The target was phosphoribulokinase from Exiguobacterium.

Target sequence: MNDLIDYIVDEVGQERHTVIGISGHGGAGKTTFADALRARLGDVNYINTDPYITDSMLRKSAMLDYTADGQTHHYKMTACHPSAHHLLSLERDVRMVREGIGFYTIDVPYLERTWIDPAKRITIIEGMSVAFLEPHYFDVSVYLYTDSDTEFARRSVRDIQERGMDLGYLKASHDERRFQYELFMHPHREKFQTVVSTSDNVWTIERSPQKNRSS

Starting binder: GIMVEIELTLDEMKYLVDIIAPRIVEVLKILVKPNPDSSYTYEDALMDQYMLLEIYYKLAKEIKKAEEQ

Predicted complex (target, then binder):
Amino acid sequence: MNDLIDYIVDEVGQERHTVIGISGHGGAGKTTFADALRARLGDVNYINTDPYITDSMLRKSAMLDYTADGQTHHYKMTACHPSAHHLLSLERDVRMVREGIGFYTIDVPYLERTWIDPAKRITIIEGMSVAFLEPHYFDVSVYLYTDSDTEFARRSVRDIQERGMDLGYLKASHDERRFQYELFMHPHREKFQTVVSTSDNVWTIERSPQKNRSS
Amino acid sequence: GIMVEIELTLDEMKYLVDIIAPRIVEVLKILVKPNPDSSYTYEDALMDQYMLLEIYYKLAKEIKKAEEQ
Repeated sequence: MNDLIDYIVDEVGQERHTVIGISGHGGAGKTTFADALRARLGDVNYINTDPYITDSMLRKSAMLDYTADGQTHHYKMTACHPSAHHLLSLERDVRMVREGIGFYTIDVPYLERTWIDPAKRITIIEGMSVAFLEPHYFDVSVYLYTDSDTEFARRSVRDIQERGMDLGYLKASHDERRFQYELFMHPHREKFQTVVSTSDNVWTIERSPQKNRSS
Repeated sequence: GIMVEIELTLDEMKYLVDIIAPRIVEVLKILVKPNPDSSYTYEDALMDQYMLLEIYYKLAKEIKKAEEQ
């Protein structure tokens, strides 16, 4: 993690206007990475893209049909599907960042809108929705993910301890979500400059920009 | 756009959400499986998704504020 953060801090420099995109599935380590990066960069704009995900109460009535492991599945739309995201709204906001226009992020009941200050040269945009945007919006981009077992282990520990939920139910719902992740979201990692696996709490850089360049 | 103000009761806002939410679900289904024979295009559905969600969240925020008073 620290070597990647050092690289990004050097890439951003002191004077360049920079838009940083961070994406990955839930539990992939996006927030941990974004917090560490913000601690190094200082005074930055930060956009949490969770408000740009369609409310789960609406998505649970929007059923998807898909094939995974040779079987047909019928399950609610998760946030892993691109149609679950307010992409036109997020795209509008990212364009305003790039054009140096001040604005408020979208306002939702669970997260207060944020003023995006055009005087700040660095904006970090972090969340699942970033994966579905065109890559040209970002000067720096990082995609984080884990294997299925690591994702399930992180989620199930919290859900069992805090909610007393049945392990069998958690596994079944995780499997459906993971199928949708693999089908609809995971391929979008190819659009990112840097791809990081955080499986088993081990940070492995699977792709990075070439660090050594000819003069 | 032109900004206007209107006053709505809590019940009126909830009624509007009850109308809008099913339409958002219909639009999501169209985005997943568009009908190529329909005059209602994928691009029409994207614009409707955008407008409906903007309205939905404005109402949801105000409903939450009113219920917390």

All structures and outcomes described here were predicted by computation, and none was measured in an experiment.

## Trial 1: Lys61 to Thr

Lys61, on the binder's second helix, was changed to Thr. The lysine had formed a salt bridge with the target's Asp107 and a hydrogen bond to the backbone of neighboring Val108. Predicted affinity stayed level with that of the parent, the best design so far, which was replaced only when a change improved on it. Thr61 hydrogen-bonded to the backbone of Asp107, perhaps making up for the lost interactions.

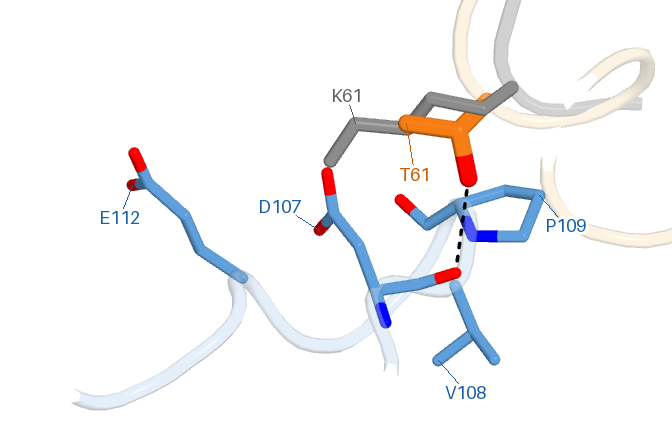
Binder Lys61 (gray) to Thr (orange), with target Asp107, Val108, Pro109 and Glu112 in blue. In every panel, a dashed line is a polar contact in that particular model; the text follows the consensus of the predictions, so the two can differ.

## Trial 2: Val25 to Gln

On the binder's first helix, Val25 lay against the target's Leu58 and Ser61. Changing it to Gln had no clear effect on predicted binding. The glutamine kept the Leu58 contact and hydrogen-bonded to Ser61, while other contacts came and went elsewhere, suggesting an even trade.

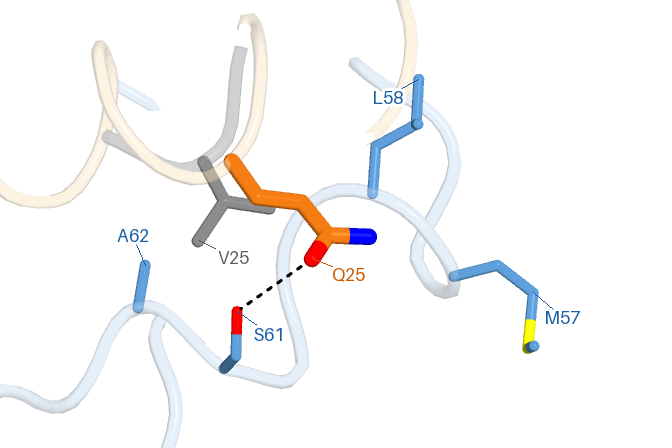
Val25 to Gln, beside target Leu58, Ser61 and Ala62.

## Trial 3: Gln49 to Glu

Gln49, a second-helix residue hydrogen-bonded to the backbone of target Ser83, became Glu. This was predicted to destabilize the complex. Glu49 only grazed the target's Thr54, Ser83 and His85. A glutamine amide can donate a hydrogen bond to a backbone carbonyl and a charged glutamate cannot, which probably explains why such a similar shape was a poor substitute.

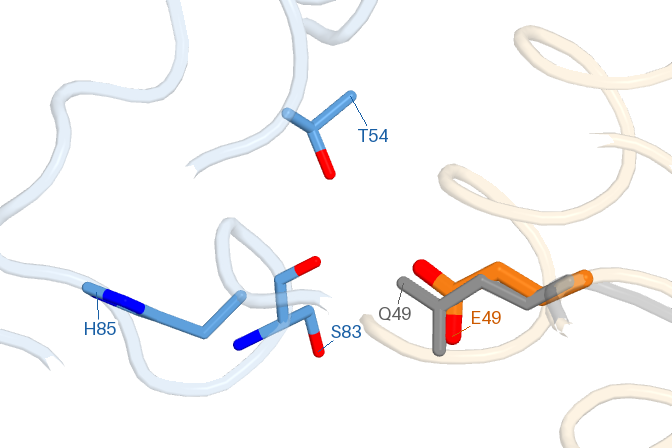
Gln49 to Glu, with target Thr54, Ser83 and His85.

## Trial 4: Val4 to Lys

Val4, in a loop near the binder's N-terminus, had no lasting contact with the target. With Lys in its place, predicted affinity was essentially unchanged. The lysine found no partner either, presumably being too far from the interface to matter.

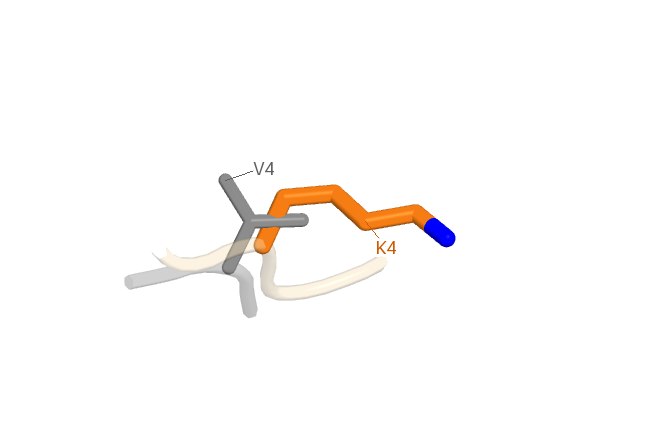
Val4 to Lys, with no target residue near enough to show.

## Trial 5: Lys61 to Glu

The binder's Lys61, still paired with target Asp107 in the parent, was next changed to Glu. Predicted affinity fell. Glu61 put a negative charge beside Asp107, and the hydrogen bond from binder Tyr56 to target Asp55 disappeared. Since Thr had removed the salt bridge at no evident cost, repulsion between like charges is a likelier cause than loss of the pairing.

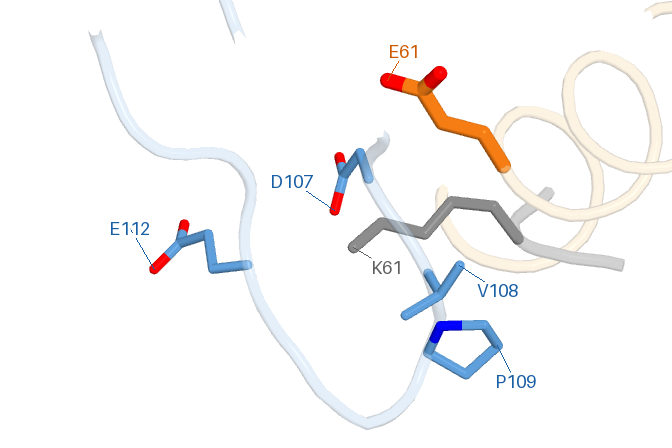
Lys61 to Glu, near target Asp107, Val108, Pro109 and Glu112.

## Trial 6: Leu46 to Phe

Leu46, on the second helix, only brushed the target's Leu88. Its change to Phe was predicted to diminish binding. Both the new ring and binder Met47 settled against Leu88, while binder Tyr56 lost its hydrogen bond to target Asp55. The bulkier side chain may have gained local packing at the expense of the fit elsewhere.

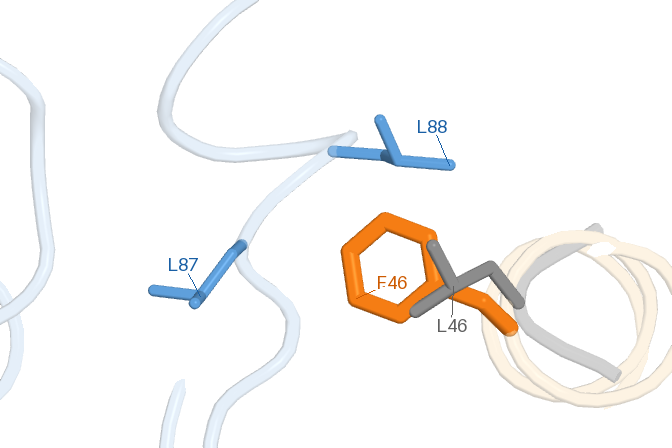
Leu46 to Phe, alongside target Leu87 and Leu88.

## Trial 7: Tyr57 to Gly

Tyr57, on the second helix, was changed to Gly. Its side chain had rested on target Val108 and hydrogen-bonded to the target backbone at Ile53 and Asp55. The complex was predicted to be about as stable as before. Gly57 scarcely reached target Asp107, but binder Glu54 gained a hydrogen bond to target His86, which may have offset the missing ring.

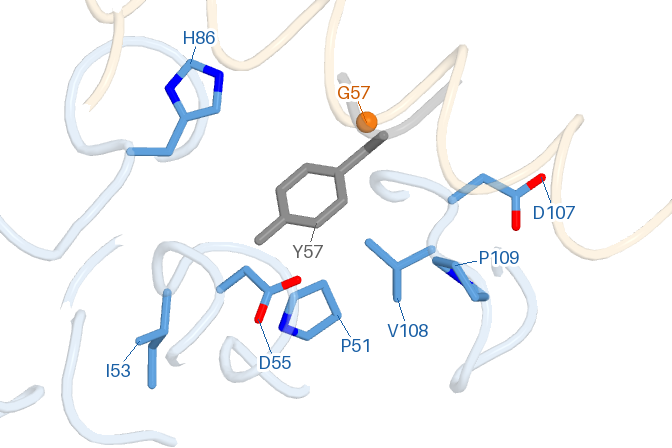
Tyr57 to Gly, among target Ile53, Asp55, His86, Asp107 and Val108.

## Trial 8: Ala21 to Leu

Ala21, a first-helix residue in glancing contact with target Leu58, became Leu. The result was a drop in predicted affinity. Leu21 did pack against Leu58, but the binder's Tyr56 and Tyr57 both lost their hydrogen bonds to target Asp55. The larger side chain may have nudged the binder away from that loop.

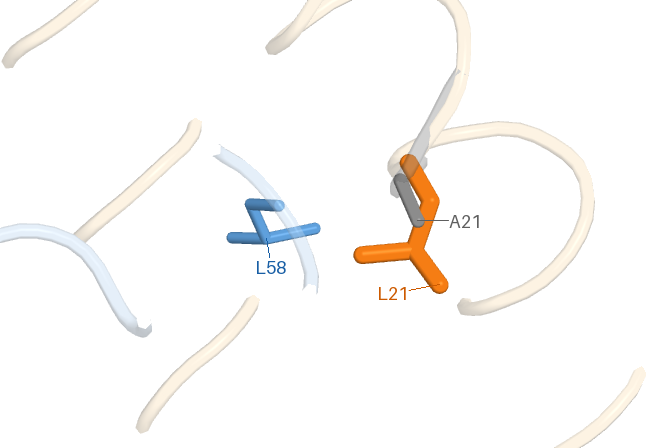
Ala21 to Leu, next to target Leu58.

## Trial 9: Ala60 to Ser

Ala60, on the second helix, sat against the target's Pro109. Changing it to Ser left predicted binding much the same. Serine kept that contact and its hydroxyl gained no hydrogen bond to the target, so it apparently served as just another small residue.

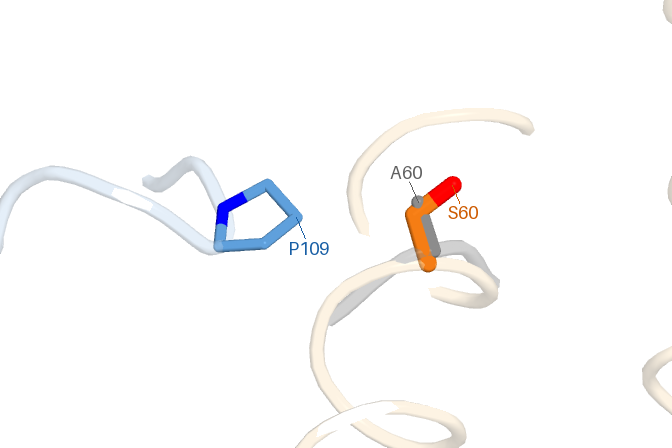
Ala60 to Ser, beside target Pro109.

## Trial 10: Leu53 to Ile

Leu53, which packed from the second helix onto target His86, was changed to Ile. Predicted affinity held steady. Isoleucine also met His86, suggesting that either hydrophobic shape would do. The hydrogen bond between binder Tyr56 and target Asp55 vanished here, as it had with Val25 to Gln, so losing that bond did not by itself signal a poorer design.

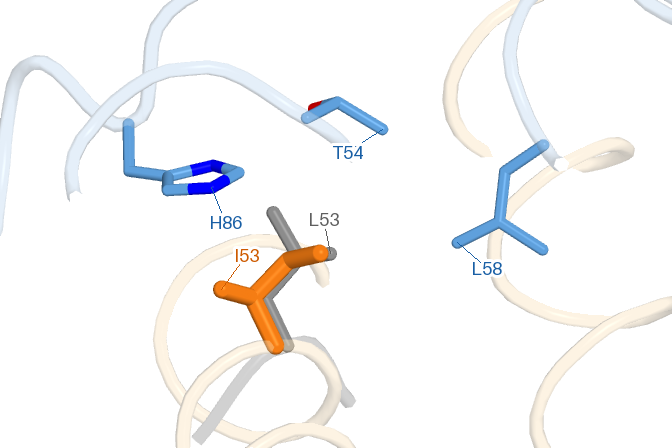
Leu53 to Ile, with target Thr54, Leu58 and His86.

## Trial 11: Met3 to Thr

Met3, in the binder's N-terminal loop and without a persistent target contact, became Thr. The change was predicted neither to boost nor to diminish binding. Threonine also stayed clear of the target, adding to the evidence that this loop contributed little.

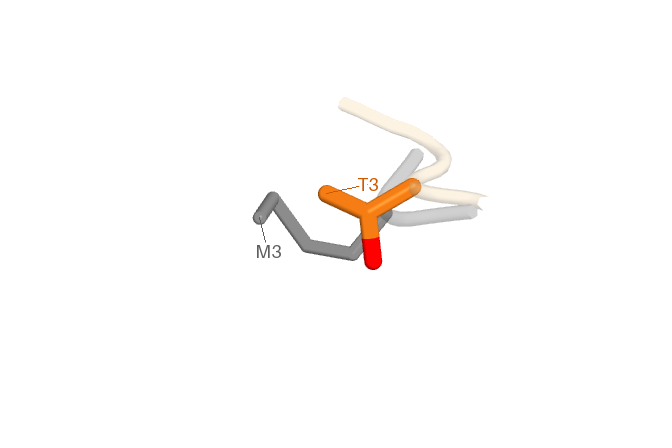
Met3 to Thr, with no target residue close enough to draw.

## Trial 12: Leu28 to Glu

Leu28, on the first helix, leaned on the target's Ala62. Replacing it with Glu was predicted to destabilize the complex. Glu28 formed a hydrogen bond to target Thr54, but this probably could not repay the lost hydrophobic packing and the cost of drawing a charge out of water.

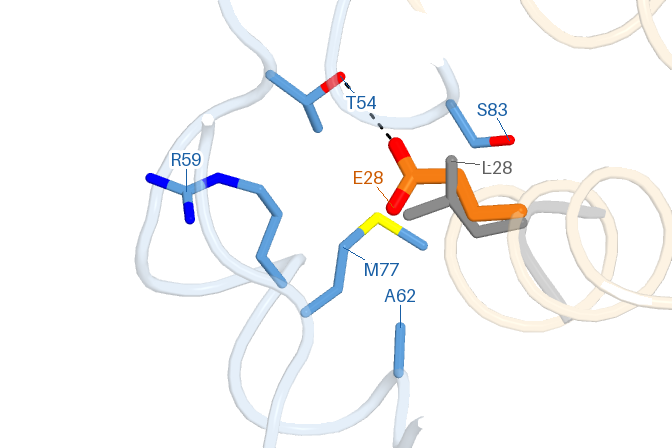
Leu28 to Glu, amid target Thr54, Arg59, Ala62 and Met77.

## Trial 13: Val32 to Ala

Val32, farther along the first helix and in contact with target Leu64, was changed to Ala. Predicted affinity rose, and this design became the parent. The backbones of binder Leu31 and Ala32 now hydrogen-bonded to target Ser83, and binder Lys61 gained a salt bridge to target Glu112. The smaller side chain plausibly let the main chain approach the Ser83 loop.

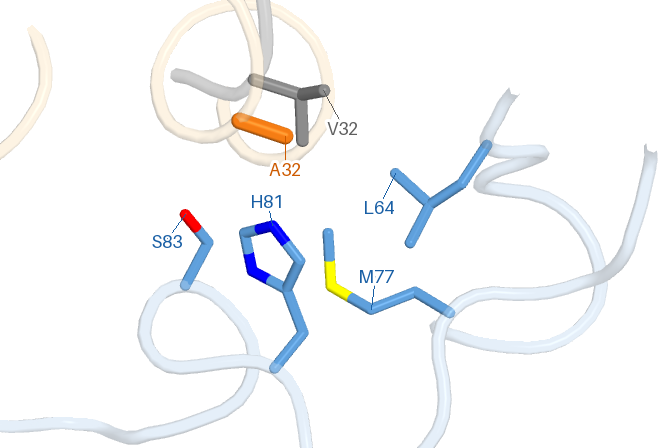
Val32 to Ala, with target Leu64, Met77, His81 and Ser83.

## Trial 14: Leu28 to Lys

In the new parent, binder Leu28 touched the target's Met77 as well as Ala62. Changing it to Lys was predicted to diminish binding. Lys28 lay along target Thr54 and Met77 and hydrogen-bonded to Thr54 and the Ser83 backbone. Meanwhile, binder Leu31 lost its bond to Ser83, and binder Gln49 lost its bonds to target Ser83 and His85. With both charges disfavored, position 28 appeared to need a nonpolar side chain.

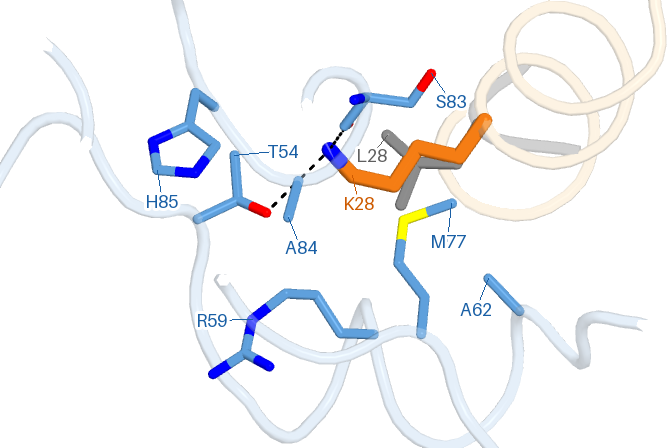
Leu28 to Lys, among target Thr54, Ala62, Met77, Ser83 and His85.

## Trial 15: Ala60 to Gly

The binder's Ala60, by now only skimming target Pro109, became Gly. This was predicted to stabilize the complex, and the change was carried forward with Ala32. Gly60 itself hardly met Pro109, but binder Tyr56, a helical turn away, gained packing against target Asp55. Glycine usually costs a helix some stability, yet removing the methyl group may have allowed a closer fit here.

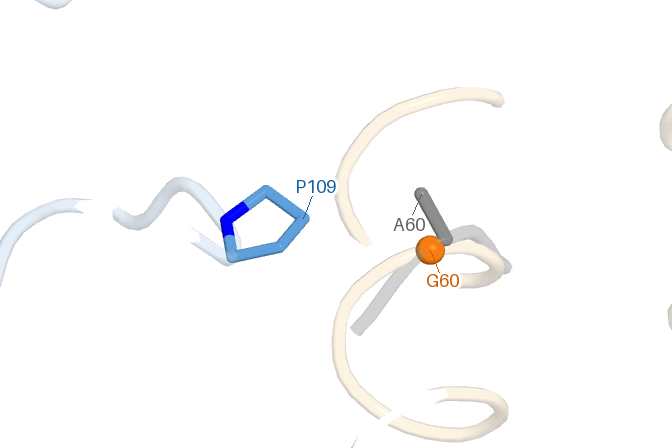
Ala60 to Gly, near target Pro109.

## Trial 16: Gly60 to Tyr

The parent's new Gly60, with its faint contact to target Pro109, was changed to Tyr. Predicted affinity fell. The ring packed against Pro109, but binder Tyr56 lost both its packing and its hydrogen bond with target Asp55. Taken with the results for Ala, Ser and Gly, this suggests that bulk at position 60 propped the helix away from the target.

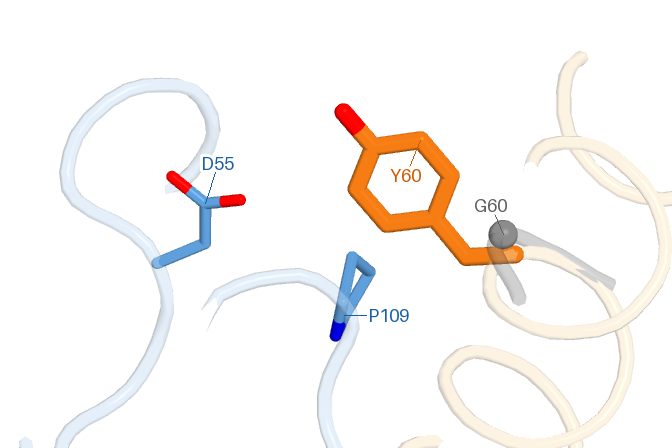
Gly60 to Tyr, next to target Pro109.

## Trial 17: Tyr57 to Trp

Binder Tyr57, which hydrogen-bonded to the backbone of target Asp55 and lay on the target's Val108 and Pro109, became Trp. The change was predicted to destabilize the complex, so the parent was kept. Trp57 spread across target His86, Ile106, Val108, Pro109 and Tyr110 but lacked the Asp55 bond, and binder Gln49 lost its bond to target His85. Because Gly had been tolerated here in an earlier parent, the difficulty of fitting a larger ring is a likelier reason than the missing hydroxyl alone.

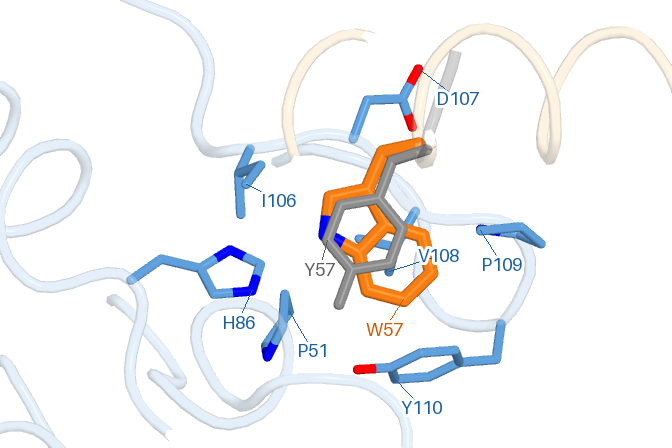
Tyr57 to Trp, with target His86, Ile106, Val108, Pro109 and Tyr110.

## The resulting design

The best design overall combined Val32 to Ala with Ala60 to Gly. Its predicted affinity was far above that of the starting binder, and its interface was modelled with confidence.

Final binder: GIMVEIELTLDEMKYLVDIIAPRIVEVLKILAKPNPDSSYTYEDALMDQYMLLEIYYKLGKEIKKAEEQ

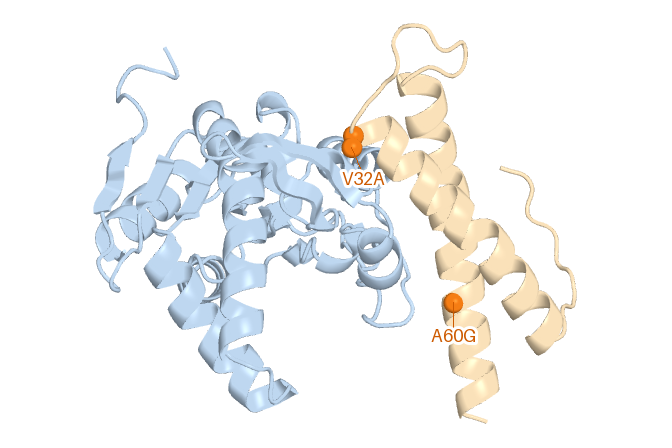
The final complex, with the target in pale blue, the binder in pale orange and the side chains changed from the start as orange spheres.

Against this target, the predictions favor a largely nonpolar face on the binder's first helix, with Ile24, Val25, Leu28 and Lys29 covering the target's Leu58, Ser61, Ala62 and Met77. Position 25 tolerates Gln, but position 28 prefers leucine to either charge. Alanine suits positions 21 and 32, the latter probably by helping the backbone of binder Leu31 reach target Ser83.

On the second helix, they favor an amide at position 49 for the target backbone at Ser83 and His85, Leu or Ile at 53 against target His86, and Gly at 60. Binder Tyr56 and Tyr57 both engage target Asp55, although the Tyr57 ring appeared dispensable. Binder Tyr50 meets target His86, Leu88, Ser89 and Arg92, and binder Lys64 meets target Pro109, but like Tyr56 these were never varied. Position 61 accepts Lys or Thr beside target Asp107.

The predictions argue against a negative charge at binder position 49 or 61, either charge at 28, and bulky replacements at 21, 46, 57 or 60, where new local packing came with lost hydrogen bonds and lower predicted affinity.